The target was an Spx/MgsR family regulatory protein from Enterococcus, a type of protein that binds RNA polymerase.

Target sequence: MQNILFSVAGNKSCTEVSKWLTNHDIPFIERRISTASPLKSKELFNLLSISQNGFEDIIKRNITHIKINEKDVSIEDLTTNELVSIIINNPAIFKTPILTTSDKILTGFKINELEDFFAKNKNDSNA

Starting minibinder, 64 residues: GPRLPDPGRALMEQIARRIEESGDPEAEMATLREMIDVMKNSPQRENLEPIIRMAEELLRRLEQ

The site combined hydrophobic side chains (target F45, L48 and F55), a polar loop (S51 to G54), a stretch from I75 to N81 that included the acidic E76 and D77, and a further loop at S102 and D103. The binder faced it mainly with the first two of its three helices. All structures and binding outcomes here were computed rather than measured.

## Candidate 1: E28Q and M39I

According to the model, E28Q with M39I likely weakened binding greatly. In helix 2, binder E28 had hydrogen-bonded to target T79 and T80 and to the backbone of T80 and N81, while binder M39 had rested against target S49. The variant could not be placed reliably. Glutamine lacks the charge that makes glutamate a strong hydrogen-bond acceptor, a plausible cause, although M39I may have contributed.

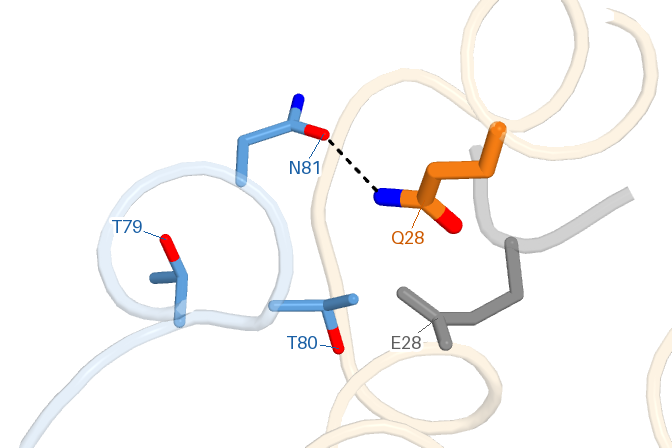
Binder change E28Q beside target T79, T80 and N81, with the old side chain gray, the new one orange and target residues blue. These views use one predicted model apiece and draw its polar contacts as dashes; the text counts only contacts that most of the models share.

## Candidate 2: A10G and E34F

In the A10G and E34F variant, predicted recognition of the target was far poorer than in the starting design. Binder A10, in helix 1, had touched target N53. Binder E34, in helix 2, had hydrogen-bonded to target S41 and lain against F45. No dependable arrangement emerged for the variant. Glycine can loosen a helix and phenylalanine cannot supply that hydrogen bond, so either change could have been responsible.

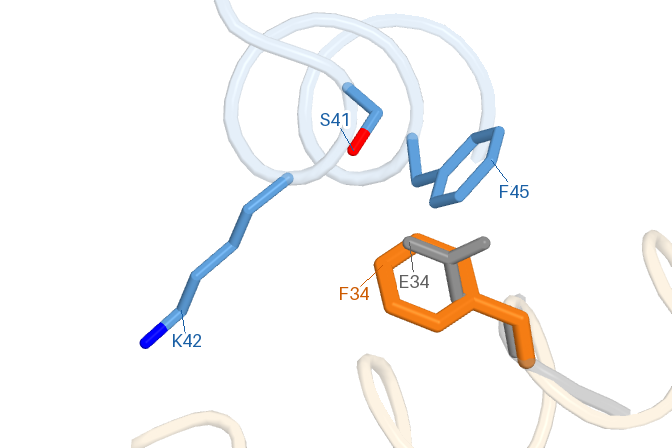
E34F near target S41, K42 and F45, with the variant overlaid on the earlier pose.

## Candidate 3: Q44H

The computed effect of Q44H on binding, judged against the starting design, was a large reduction. This binder loop residue left target S102 for S51 and Q52, and the binder shifted. The rigid histidine ring may have fitted poorly where the flexible glutamine had sat.

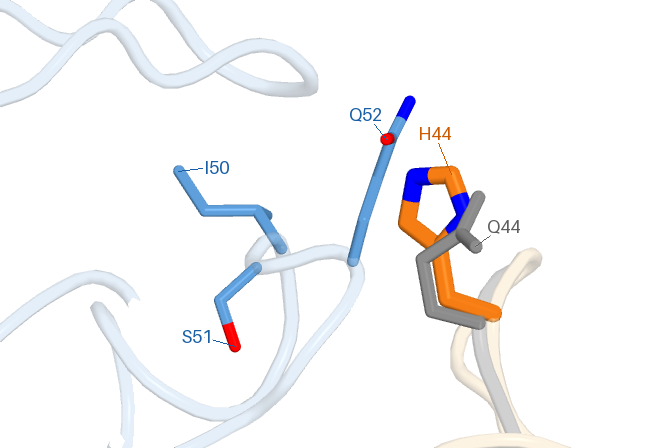
Q44H near target I50, S51 and Q52, with the old binder overlaid on the new pose.

## Candidate 4: L48H

The model suggested that binder change L48H likely left binding about the same. In helix 3, histidine kept the contact with target S49 and added a hydrogen bond to it. The backbone of binder P5 also bonded to target Q52, but binder R18 lost its packing against target T79, and binder E34 its bond to target S41. Gains and losses perhaps cancelled, and the starting design stayed in place.

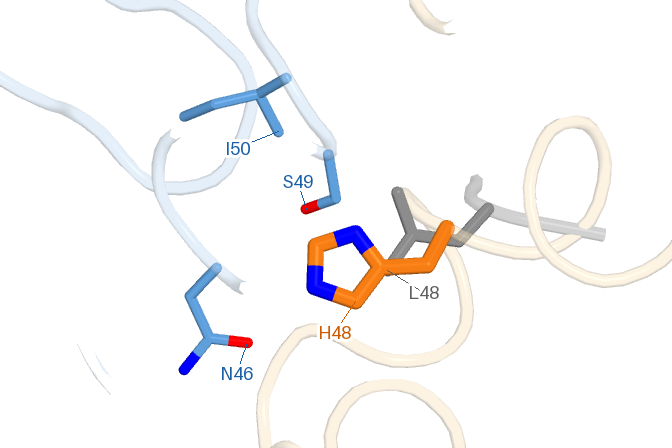
Binder L48H beside target N46, S49 and I50.

## Candidate 5: Q14M and T31N

With Q14M and T31N, modelled recognition was much poorer than in the starting design. Binder Q14, in helix 1, had hydrogen-bonded to the backbone of target N53 and F55, and binder T31, in helix 2, to target N81. The variant's position on the target was uncertain. Methionine has no amide to reproduce glutamine's bonds, which may explain the result, though the two changes were not separated.

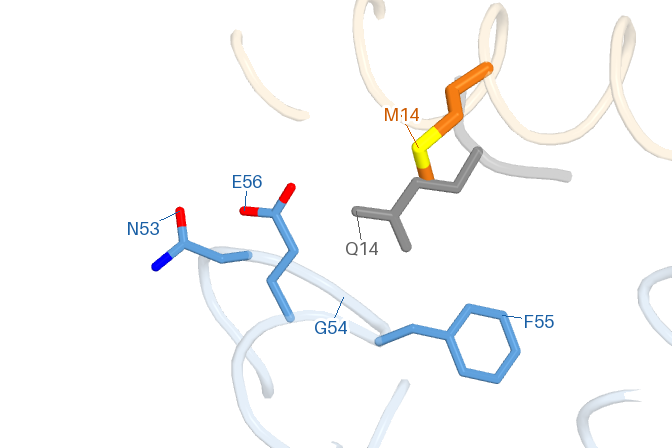
Q14M near target N53, G54, F55 and E56, with the variant overlaid on the earlier pose.

## Candidate 6: E21I

Against the starting design, the predicted effect of E21I on binding was an improvement. Binder E21, in helix 1, had only grazed target E76, whereas isoleucine settled against target D77. Removing a negative charge beside two acidic residues probably eased repulsion, and the new packing may have helped. E21I was carried forward into the best design so far.

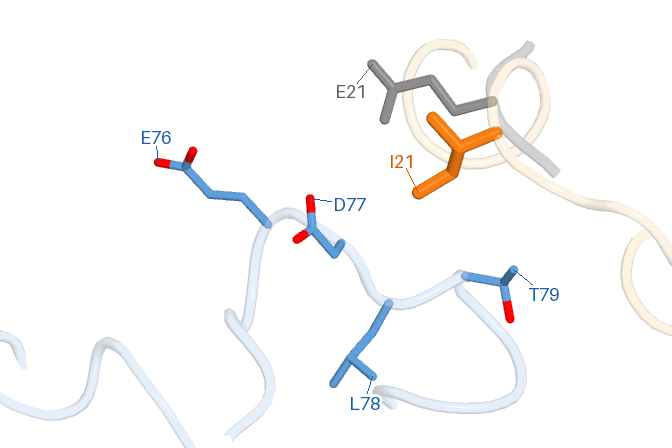
E21I beside target E76, D77, L78 and T79.

## Candidate 7: Q14D and T31A

By the model's account, Q14D with T31A likely diminished binding sharply. The shorter aspartate gave up binder Q14's bonds to the target backbone and put a negative charge near target E76. Alanine at binder position 31 lost the bond to target N81 and only brushed F45 and T80. Binder I15 gained contact with target T80, but the lost bonds and repulsion presumably outweighed it.

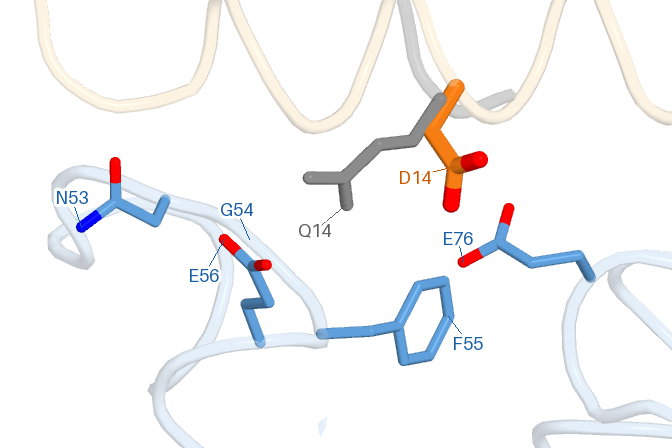
Q14D with target N53, G54, F55, E56 and E76.

## Candidate 8: I21K and Q44M

In the I21K and Q44M variant, recognition was predicted to be poorer than in the best design so far. Lysine replaced isoleucine's packing against target D77 with a salt bridge and bonded to the backbone of target E76. Methionine kept the binder loop's contact with target S102 and also reached D103. These favorable-looking contacts did not explain the decline, and neither change could be blamed alone.

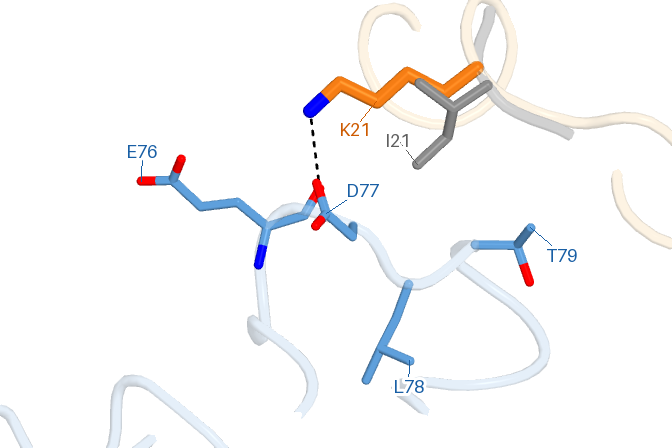
I21K beside target E76, D77, L78 and T79.

## Candidate 9: I15Y

The modelled effect of I15Y on binding, relative to the best design so far, was a steep reduction. Binder I15, in helix 1, had scarcely reached target T80, yet the tyrosine variant found no convincing placement. A residue with little target contact can still have little room, and the large ring may have crowded the interface or the binder's own helices.

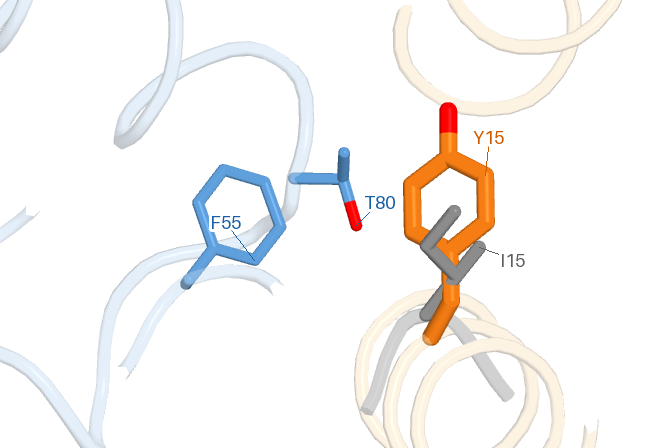
I15Y near target F55 and T80, with the variant overlaid on the earlier pose.

## Candidate 10: D6N and A10R

The model indicated that D6N with A10R likely made little difference to binding. Binder loop position 6 lost its faint contact with target Q52. Arginine at binder position 10 stayed against target N53, as alanine had, and added a salt bridge to E56. Surface salt bridges often repay little more than the cost of displacing water and ordering a long side chain, which may have applied here. Neither change was kept.

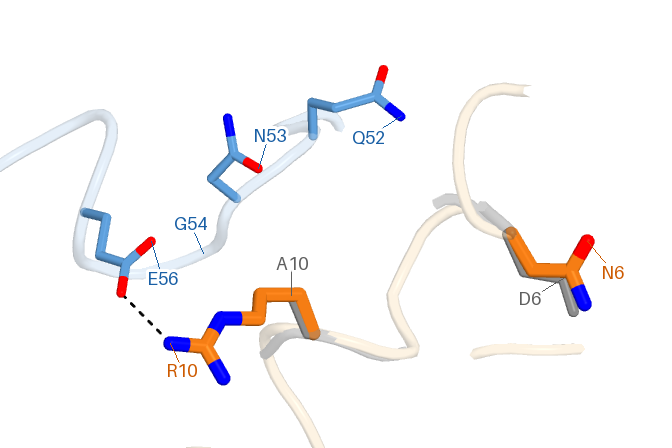
A10R and D6N with target Q52, N53, G54 and E56.

## Candidate 11: I15Q and S22T

With I15Q and S22T, computed recognition fell far below that of the best design so far. Where isoleucine had skimmed target T80, glutamine bonded to the backbone of L78 and touched T79. Binder loop position 22 lost its own contact with target T79. The binder shifted, and its T31 and E34 gained packing, but its A10 and L11 lost contacts with target N53, L48 and G54. The new contacts may have come at the price of unseating helix 1.

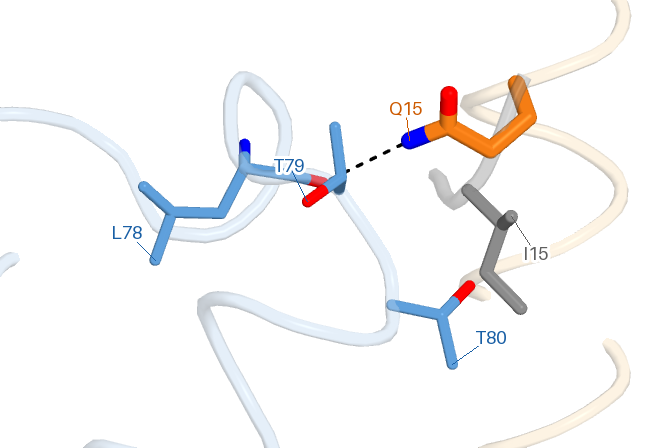
I15Q near target L78, T79 and T80, with the old binder overlaid on the new pose.

## Candidate 12: E28Y

Judged against the best design so far, the expected effect of E28Y on binding was a large reduction. Binder E28 had bonded along target T79 to N81, and with tyrosine there the model settled on no trustworthy complex. This single change implicated position 28 directly. Together with candidate 1, it suggested that this patch needed a carboxylate, which neither an amide nor a bulky phenol could imitate.

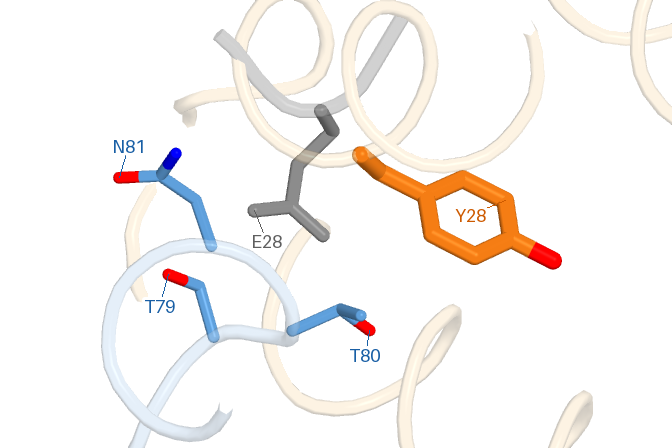
E28Y near target T79, T80 and N81, with the variant overlaid on the earlier pose.

## Candidate 13: L48I

Going by the model, binder change L48I likely had almost no effect on binding. Isoleucine lay against target S49 as leucine had. Binder R18 and N47 gained contacts with target T80 and D103, respectively, while binder A27 lost one with target N81. Since histidine had also been tolerated, this position appeared permissive. The change was not kept.

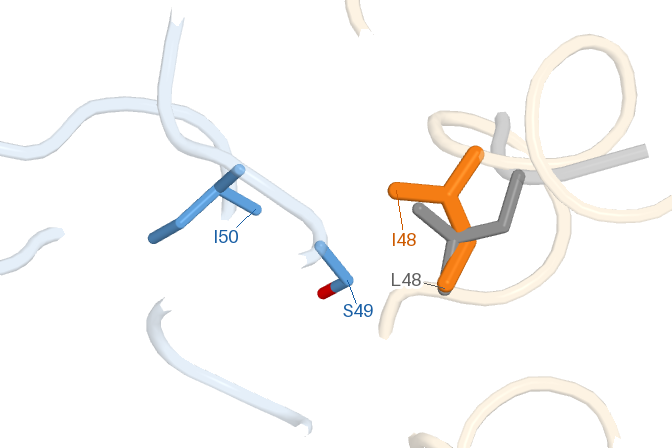
Binder L48I beside target S49 and I50.

## Candidate 14: I21F and E34W

In the I21F and E34W variant, predicted recognition was much poorer than in the best design so far. Phenylalanine lost isoleucine's contact with target D77 and found no steady replacement. Tryptophan touched target S41, but lacked glutamate's hydrogen bond to it and its packing against F45. Both aromatic replacements of binder E34 had now fared badly, though each came with a second change.

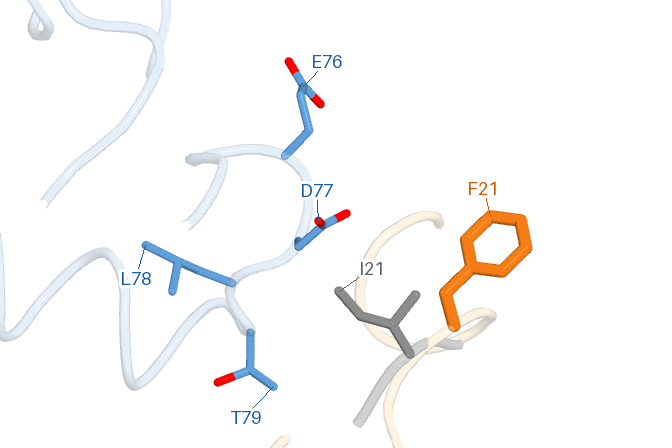
I21F with target E76, D77, L78 and T79.

## Candidate 15: L11N

The computed effect of L11N on binding, compared with the best design so far, was a large reduction. Binder L11, in helix 1, had nestled against target L48, G54 and F55. Asparagine bonded to target S51 and the backbone of target L48, but kept only the G54 packing. Although contacts appeared elsewhere, binder A10 lost target N53, and binder Q14 lost its bonds to the target backbone. Leucine's hydrophobic fit probably helped hold those neighbors in position.

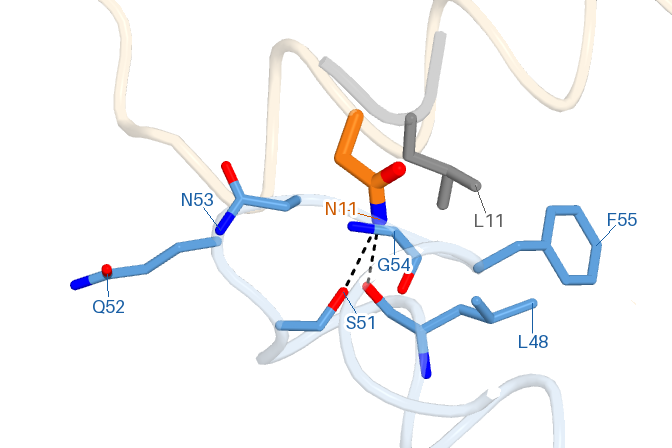
L11N among target L48, S51, N53, G54 and F55.

## Candidate 16: I15V and M35I

According to the model, I15V with M35I likely enhanced binding. The local contacts changed little: binder position 15 still grazed target T80, and position 35, in helix 2, still met target F45. Elsewhere, binder G8 gained a backbone-to-backbone hydrogen bond with target S49, and binder T31 and V38 gained packing against target T80 and N46, respectively. Binder L11 lost target G54, and binder M39 lost target S49. The more compact side chains may have let the helices seat better, but neither could be credited alone. Both changes were kept.

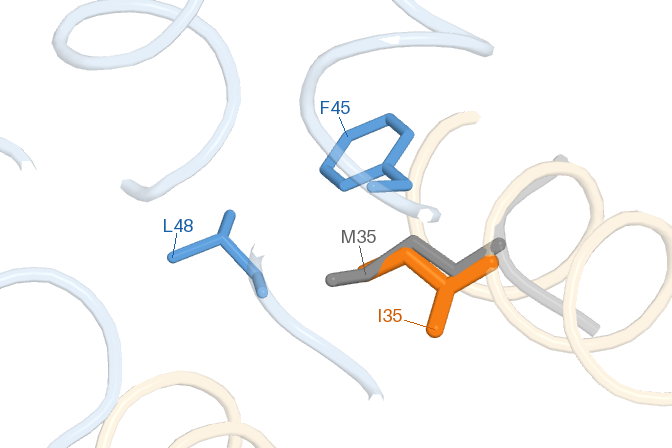
M35I beside target F45 and L48.

## What the predictions favored

The best design overall was candidate 16, which carried I15V, E21I and M35I and was predicted to bind far better than the start.

Final sequence: GPRLPDPGRALMEQVARRIEISGDPEAEMATLREIIDVMKNSPQRENLEPIIRMAEELLRRLEQ

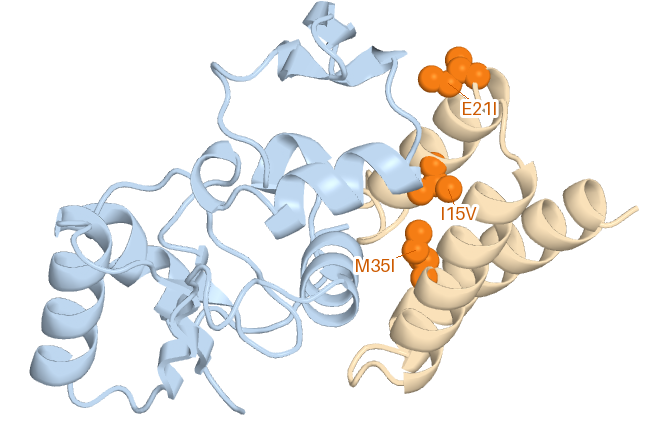
The final complex, with the target pale blue, the binder pale orange and side chains that differ from the start as orange spheres.

The predictions favored hydrophobic packing supported by side chains that bonded to the target backbone. Single changes made the clearest case for leucine at binder position 11, against target L48 and F55, and glutamate at binder position 28, against target T79 to N81. Paired changes also pointed to binder Q14 for the backbone of target N53 and F55, binder T31 for target N81, and binder E34 for target S41. Binder R17, R18 and V38 were never varied, but supplied a salt bridge to target E76, bonds to the backbone of target I75 and L78, and packing around target F45, respectively.

Around these contacts, the model preferred isoleucine to glutamate at binder position 21, compact aliphatic residues at 15 and 35 as a pair, and glutamine over histidine at 44. Binder position 48 tolerated both alternatives tried. The predictions argued against negative charge near target E76 and D77, aromatic bulk at binder positions 15 and 28 and possibly 21 and 34, and trading the hydrophobic fit of binder L11 for new hydrogen bonds.